# Minibinder substitutions against YybR

The target is the putative HTH-type transcriptional regulator YybR from bacteria.

Target sequence: MVTITGSGSAQKPGSQEPPALDPYLEGCPTRRVLDRIGDRWTVLIVGALAEGPRRFTEIRRQVAGISQKMLTQTLRGLEQDGLVTRTVYAEVPPRVEYELTEAGSTLREPLKALEQWSIDHFGDIERSWAAFDERGSA

Starting binder: SKKAERLFQEILEDYEKTGNPIDALTDLINLYDAGEITEEEFYELYERLKEFVKEYEKKQAEENQ

Predicted starting complex, target first:
């Protein structure tokens, strides 16, 4: 909502309001956040961090199939967005841990719900894939 | 080793693009944690990374003046 000012508010002659937080507008900056949270690796990585701090190797092991490059890129994006924090421990040998920030923790339930949705509906989706493939090719 | 040197050069190239030394250090630590380099290689490369960053930042400060 915009009670006082409207995202997608009515037409103003020749002016552009500052970007309202309306993801249906092309210039809305929150689309970057939606891109982040719509990424499957984000869902799995947030889930892997749900129980507390984890080392890179621990996350990679739990998120089967993620490459080192993809995990690095995804963690950096989450850090850039303020959803994950990185701590470097100057031990011998040194180690790095990743942890959800307070903001990142608020994503646990929405993303877990999406993960569960995909599990619950996979059977129907798989059947749909098969039906589509029969119609589209051999 | 040749593998360790190749991986290190990739870290330096990324660092020159981003200017972010913490990312470079993290990449090196994660290579060690993943077993891609040995502990001895890690410490050698860590010292080299610190010197590279120090010289890079000094050079950037001089160019901006």
């Amino acid at each position: 909502m915009v009670t006082i000012t409207g995202s997608g508010s009515a037409q103003k002659p020749g002016s552009q309001e500052p970007p309202a937080l309306d993801p249906y507008l092309e210039g809305c900056p929150t689309r970057r956040v939606l891109d982040r949270i719509g990424d499957r690796w984000t869902v799995l990585i947030v889930g892997a961090l749900a129980e507390g701090p984890r080392r890179f190797t621990e996350i990679r092991r739990q998120v089967a199939g993620i490459s080192q490059k993809m995990l690095t890129q995804t963690l950096r994006g989450l850090e850039q967005d303020g959803l994950v924090t990185r701590t470097v421990y100057a031990e011998v040998p040194p180690r790095v841990e990743y942890e959800l920030t307070e903001a990142g923790s608020t994503l646990r339930e929405p993303l877990k719900a999406l993960e569960q949705w995909s599990i619950d509906h996979f059977g129907d989706i798989e059947r749909s894939w098969a039906a589509f493939d029969e119609r589209g090719s051999a | 080793s040749k593998k360790a040197e190749r991986l290190f050069q990739e870290i330096l190239e990324d660092y020159e693009k981003t200017g972010n030394p913490i990312d470079a250090l993290t990449d090196l630590i994660n290579l060690y944690d993943a077993g891609e380099i040995t502990e001895e290689e890690f410490y050698e490369l860590y010292e080299r990374l610190k010197e590279f960053v120090k010289e890079y930042e000094k050079k950037q400060a001089e160019e901006n003046q």

All structures and binding changes described here are computational predictions, not experimental observations.

## Step 1: N30K

N30K, in binder helix 2, gives a poorer predicted binder than the starting design, which serves as the template. Asn30 rests against target Phe56, whereas the lysine variant cannot be placed confidently. A long cationic side chain may suit this arginine-rich surface poorly.

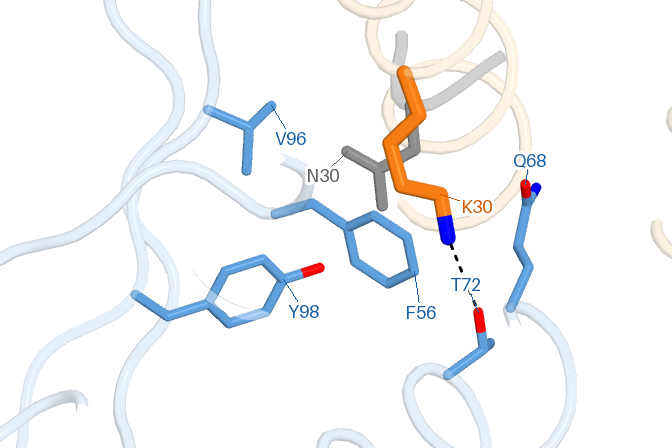
N30K near target Phe56 and Tyr98, with the old side chain gray, the new one orange and target residues blue. Each close-up shows one of several predicted models, with close polar atoms joined by dashes; only those that persist from model to model count as bonds in the text.

## Step 2: D33F

With D33F, also in helix 2, the design ranks lower. Asp33 forms a salt bridge with Arg55 in a target loop; phenylalanine instead lies against target Pro93. That nonpolar contact apparently does not repay the lost charge pairing.

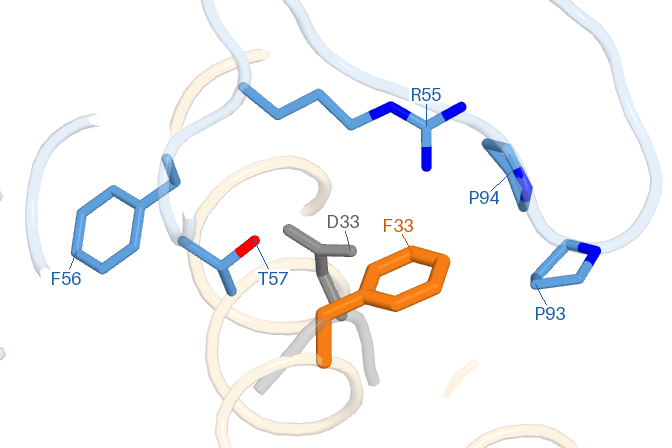
D33F near target Arg55 and Pro93.

## Step 3: D23V and A34Q

Together, D23V and A34Q are predicted to bind far more weakly. No reliable pose emerges. Both lie in helix 2, where Ala34 only grazes the target but Asp23 forms salt bridges with target Arg76 and Arg86. Valine cannot keep these, a plausible cause, although neither substitution is tested alone.

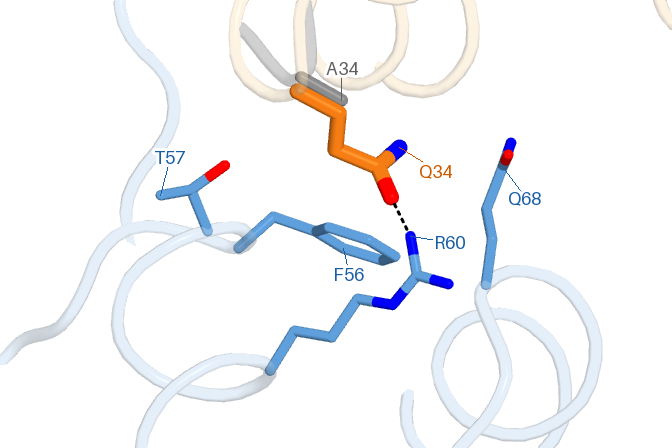
A34Q near target Thr57, Arg60 and Gln68.

## Step 4: D33Y and Y43H

D33Y with Y43H scores about level with the template, which is retained. Tyr33 exchanges the salt bridge for a hydrogen bond to the backbone of target Pro94. In helix 3, Tyr43 packs against target Val92 and Pro93, while histidine only brushes Val92. The new bond may offset these losses.

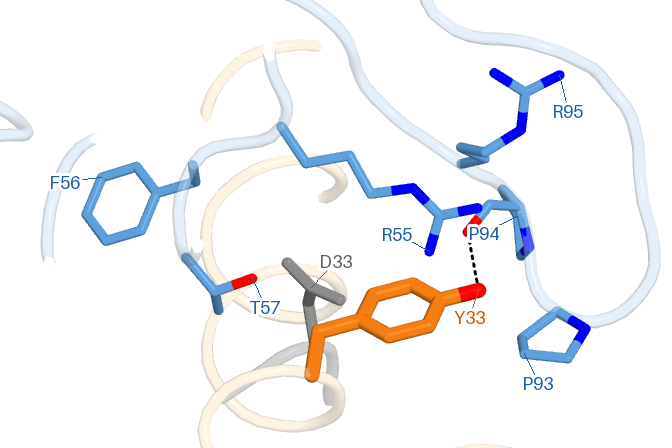
D33Y near target Arg55 and Pro94.

## Step 5: D33N

D33N is expected to be a weaker binder, and its pose is uncertain. Asparagine keeps the shape of aspartate without the charge, suggesting that the attraction to target Arg55 matters more than side-chain size.

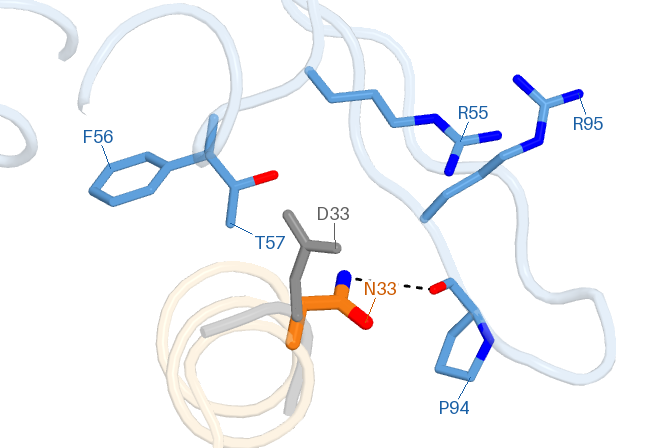
D33N near target Arg55 and Thr57.

## Step 6: D23E and N30K

The combination of D23E and N30K ranks far lower, with no dependable pose. The drop is larger than for N30K alone, so glutamate probably adds a penalty. Although still acidic, it may be too long to reproduce the fit of Asp23 against target Arg76 and Arg86.

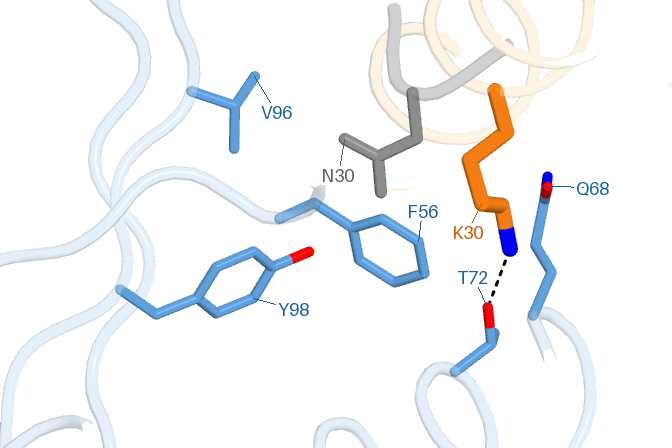
N30K near target Phe56, Thr72 and Tyr98.

## Step 7: I29E and F42M

I29E with F42M makes a much poorer predicted binder. In the template, Ile29 of helix 2 contacts target Pro94 and Val96, and Phe42 of helix 3 also meets Pro94. The variant has no trustworthy pose. Adding a charge and removing a ring could each disrupt this nonpolar patch.

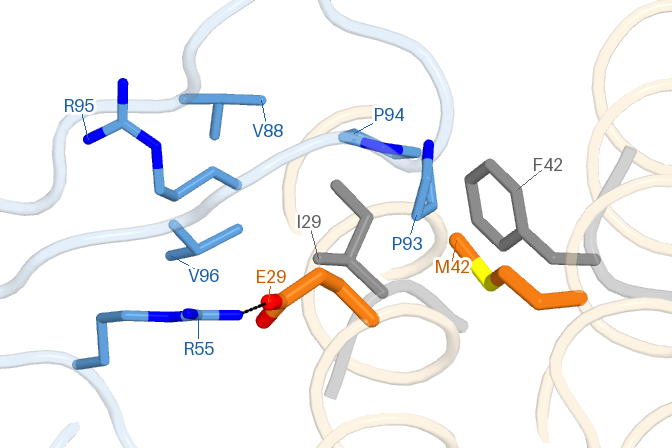
I29E and F42M near target Pro94 and Val96.

## Step 8: A34H

A34H scores below the template. Ala34 scarcely reaches target Thr57, Arg60 and Gln68, whereas histidine packs against Thr57 and Arg60 and hydrogen-bonds to the latter. These added contacts do not explain the decline.

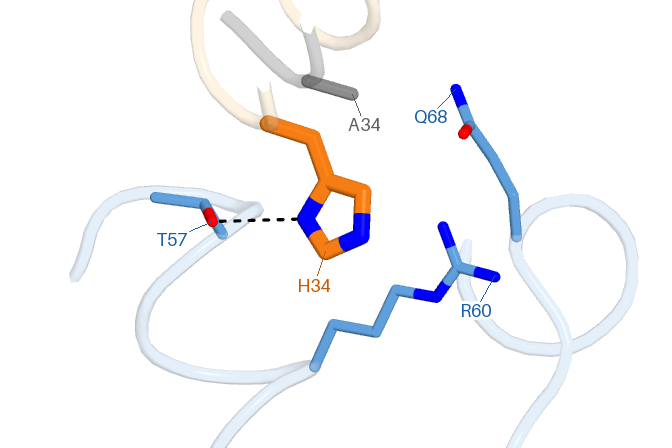
A34H near target Thr57, Arg60 and Gln68.

## Step 9: I22E and D33W

Predicted binding is essentially unchanged by I22E with D33W, and neither is kept. In helix 2, Ile22 hardly meets target Arg86, while Glu22 forms a backbone hydrogen bond with it. Trp33 gives up the salt bridge but contacts target Pro93 and, like Tyr33, bonds to the Pro94 backbone. Phenylalanine cannot donate that bond, which may explain why it fares worse, although the accompanying substitutions blur the comparison.

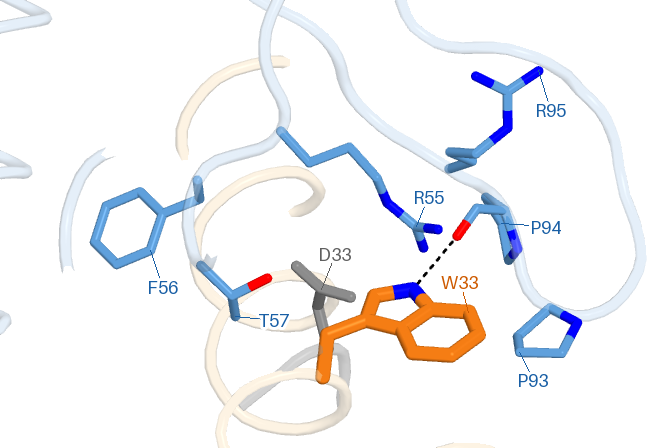
D33W near target Arg55, Pro93 and Pro94.

## Step 10: R48E

R48E, in helix 3, is predicted to bind more tightly and becomes the template. Neither side chain makes lasting contact with the target. A more negative binder may complement the basic target surface, but no direct interaction accounts for the gain.

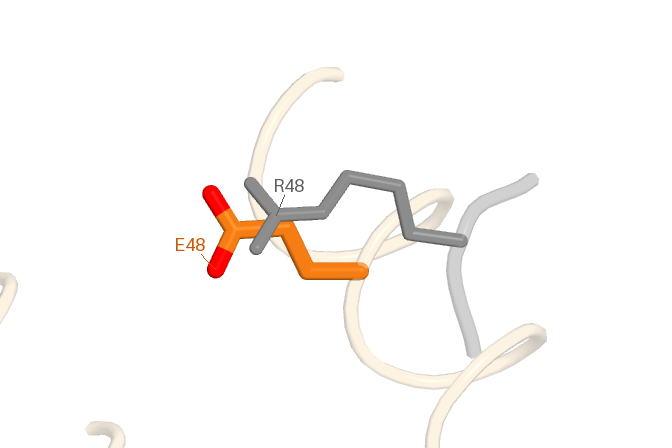
R48E, with no target residue close enough to be drawn.

## Step 11: A34L and K59R

A34L with K59R ranks higher, and both are carried forward. Leu34 packs against target Phe56, Thr57 and Gln68, filling space that alanine leaves open. Binder Ile29 also gains contact with target Arg95, and binder Asp33 bonds to the Thr57 backbone. Position 59, in helix 3, has no persistent target contact before or after, so leucine is the likelier contributor, though it is not isolated.

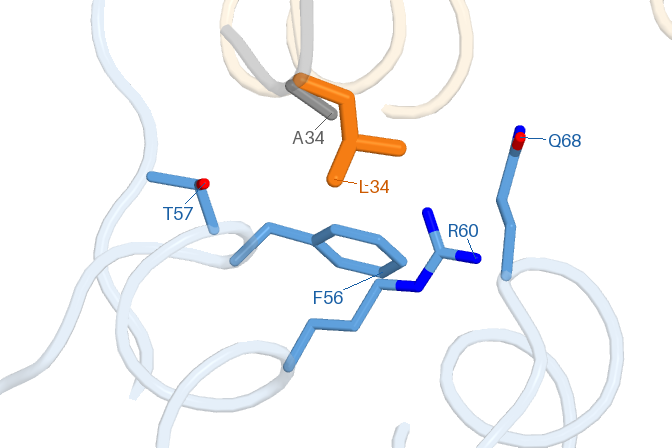
A34L near target Phe56, Thr57 and Gln68.

## Step 12: I29L and L34K

The design carrying I29L and L34K is expected to be a far weaker binder, and its placement is unreliable. Lysine puts a positive charge where Leu34 packs, close to target Arg60. Leucine at 29 stays hydrophobic but branches differently, possibly spoiling the fit against target Pro94, Arg95 and Val96. Either could be responsible.

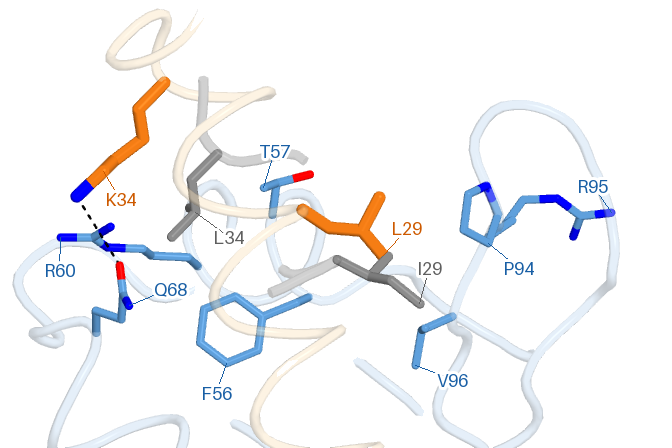
I29L and L34K near target Phe56, Arg60, Pro94 and Val96.

## Step 13: I29K and Y32F

I29K and Y32F together score below the template. Lys29 trades the packing of isoleucine for contact with target Pro93 and a bond to the Pro94 backbone. Tyr32, in helix 2, rests on Pro93, which phenylalanine only skims. Binder Tyr43 gains contact with target Val92, but binder Thr26, Asn30 and Asp33 lose interactions with target Val96, Tyr98 and Arg55, respectively. The helix appears less well seated.

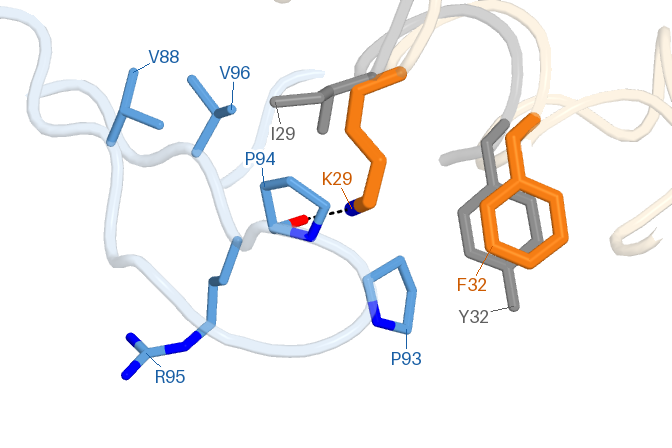
I29K and Y32F near target Pro93, Pro94 and Val96.

## Step 14: K2S and I22E

K2S with I22E yields a better predicted binder, which becomes the template. Position 2, in helix 1, makes no stable target contact, while Glu22 again forms a backbone hydrogen bond with target Arg86. Binder Asp14 gains a salt bridge with target Arg76, although binder Asp23 now sits near the like charge of target Glu79. Both substitutions make the binder more negative, which may help, but their contributions cannot be separated.

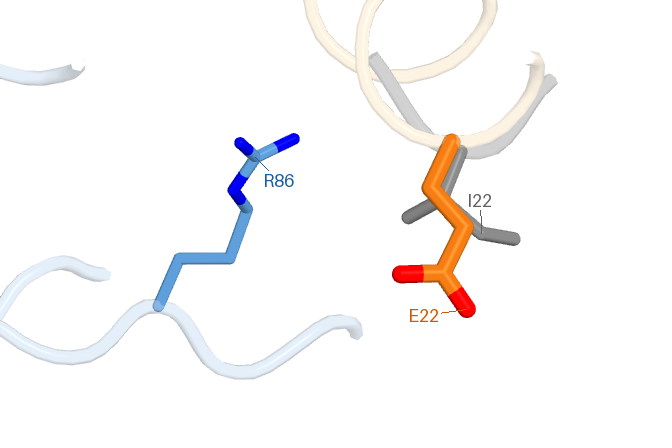
I22E beside target Arg86.

## Step 15: T26L and Y32T

With T26L and Y32T, the design is predicted to bind much more weakly. Leu26, in helix 2, still contacts target Arg86 and Val96 but lacks the hydroxyl with which threonine can bond to Arg86. The short Thr32 hardly reaches target Pro93. Binder Leu31 gains contact with target Gln68, but the interactions acquired in step 14 disappear. Lost hydrogen bonding and lost ring packing may both contribute.

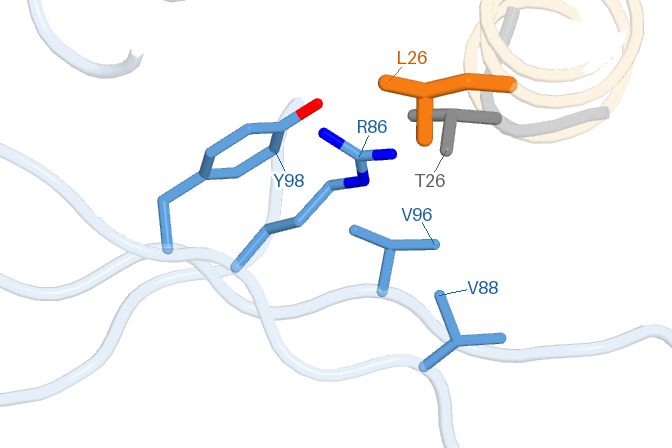
T26L near target Arg86 and Val96.

## Step 16: E10K

E10K, in helix 1, ranks lower. Neither residue contacts the target steadily, yet the salt bridge between binder Asp14 and target Arg76 is lost, as is the approach of binder Asp23 to target Glu79. This reversal mirrors R48E and is consistent with a preference for negative charge.

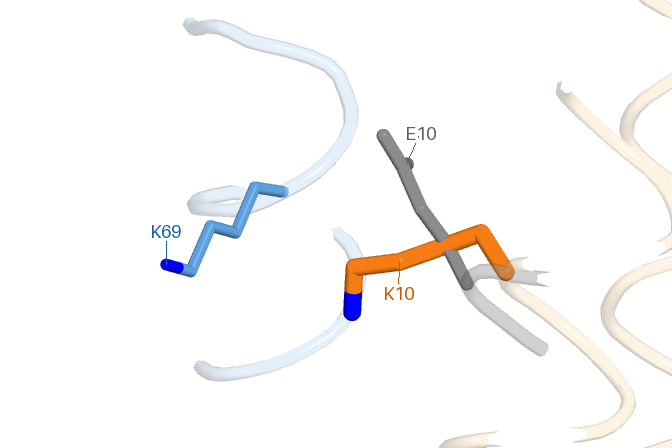
E10K with target Lys69.

## Step 17: Y32W

Y32W scores far below the template. Tryptophan still packs against target Pro93, and binder Asp23 gains a backbone hydrogen bond with target Arg76 while leaving the vicinity of Glu79. Binder Asp14, however, loses its salt bridge. The bulkier ring may shift the binder, but the contacts do not fully explain so large a drop.

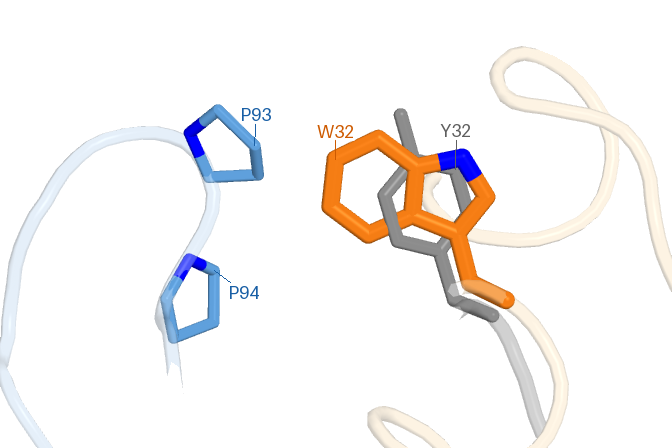
Y32W near target Pro93 and Pro94.

## Final design

The best design is the template from step 14, carrying K2S, I22E, A34L, R48E and K59R. It is a far better predicted binder than the starting design, and its interface is modelled with confidence.

Final binder: SSKAERLFQEILEDYEKTGNPEDALTDLINLYDLGEITEEEFYELYEELKEFVKEYEKRQAEENQ

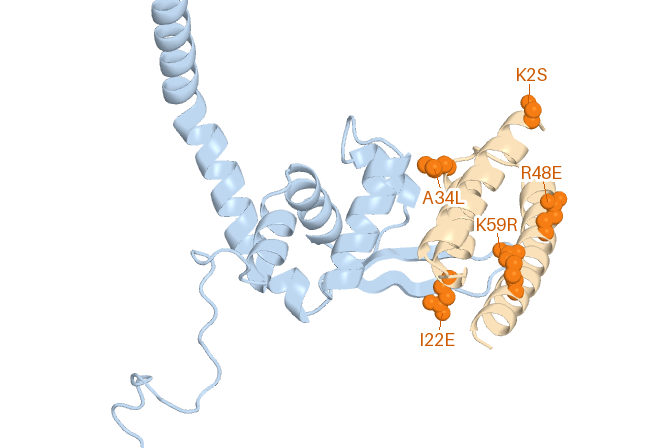
The final complex, with the target pale blue, the binder pale orange and side chains that differ from the start as orange spheres.

## What the predictions favor

Binder helix 2 carries most of the interface. The predictions favor acidic residues facing the target's arginines: Asp14, Asp23 and Asp27 at Arg76, Asp23 and Glu22 at Arg86, and Asp33 at Arg55. Small polar residues suit positions 26 and 30, where threonine and asparagine hydrogen-bond to target Arg86 and Tyr98.

The target's proline loop and adjoining strand are matched by binder Ile29, Tyr32, Phe42 and Tyr43. Leucine is the preferred residue among those tried at binder position 34, against target Phe56, Thr57 and Gln68. Several of these preferences rest on paired substitutions.

Changes to avoid include lysine at binder positions 10 and 30, and probably 29 and 34, as well as histidine at 34, tryptophan at 32 and replacement of Asp23. Removing the charge at 33 appears tolerable only with an aromatic hydrogen-bond donor. Away from the contacts, the predictions lean toward a more negative binder.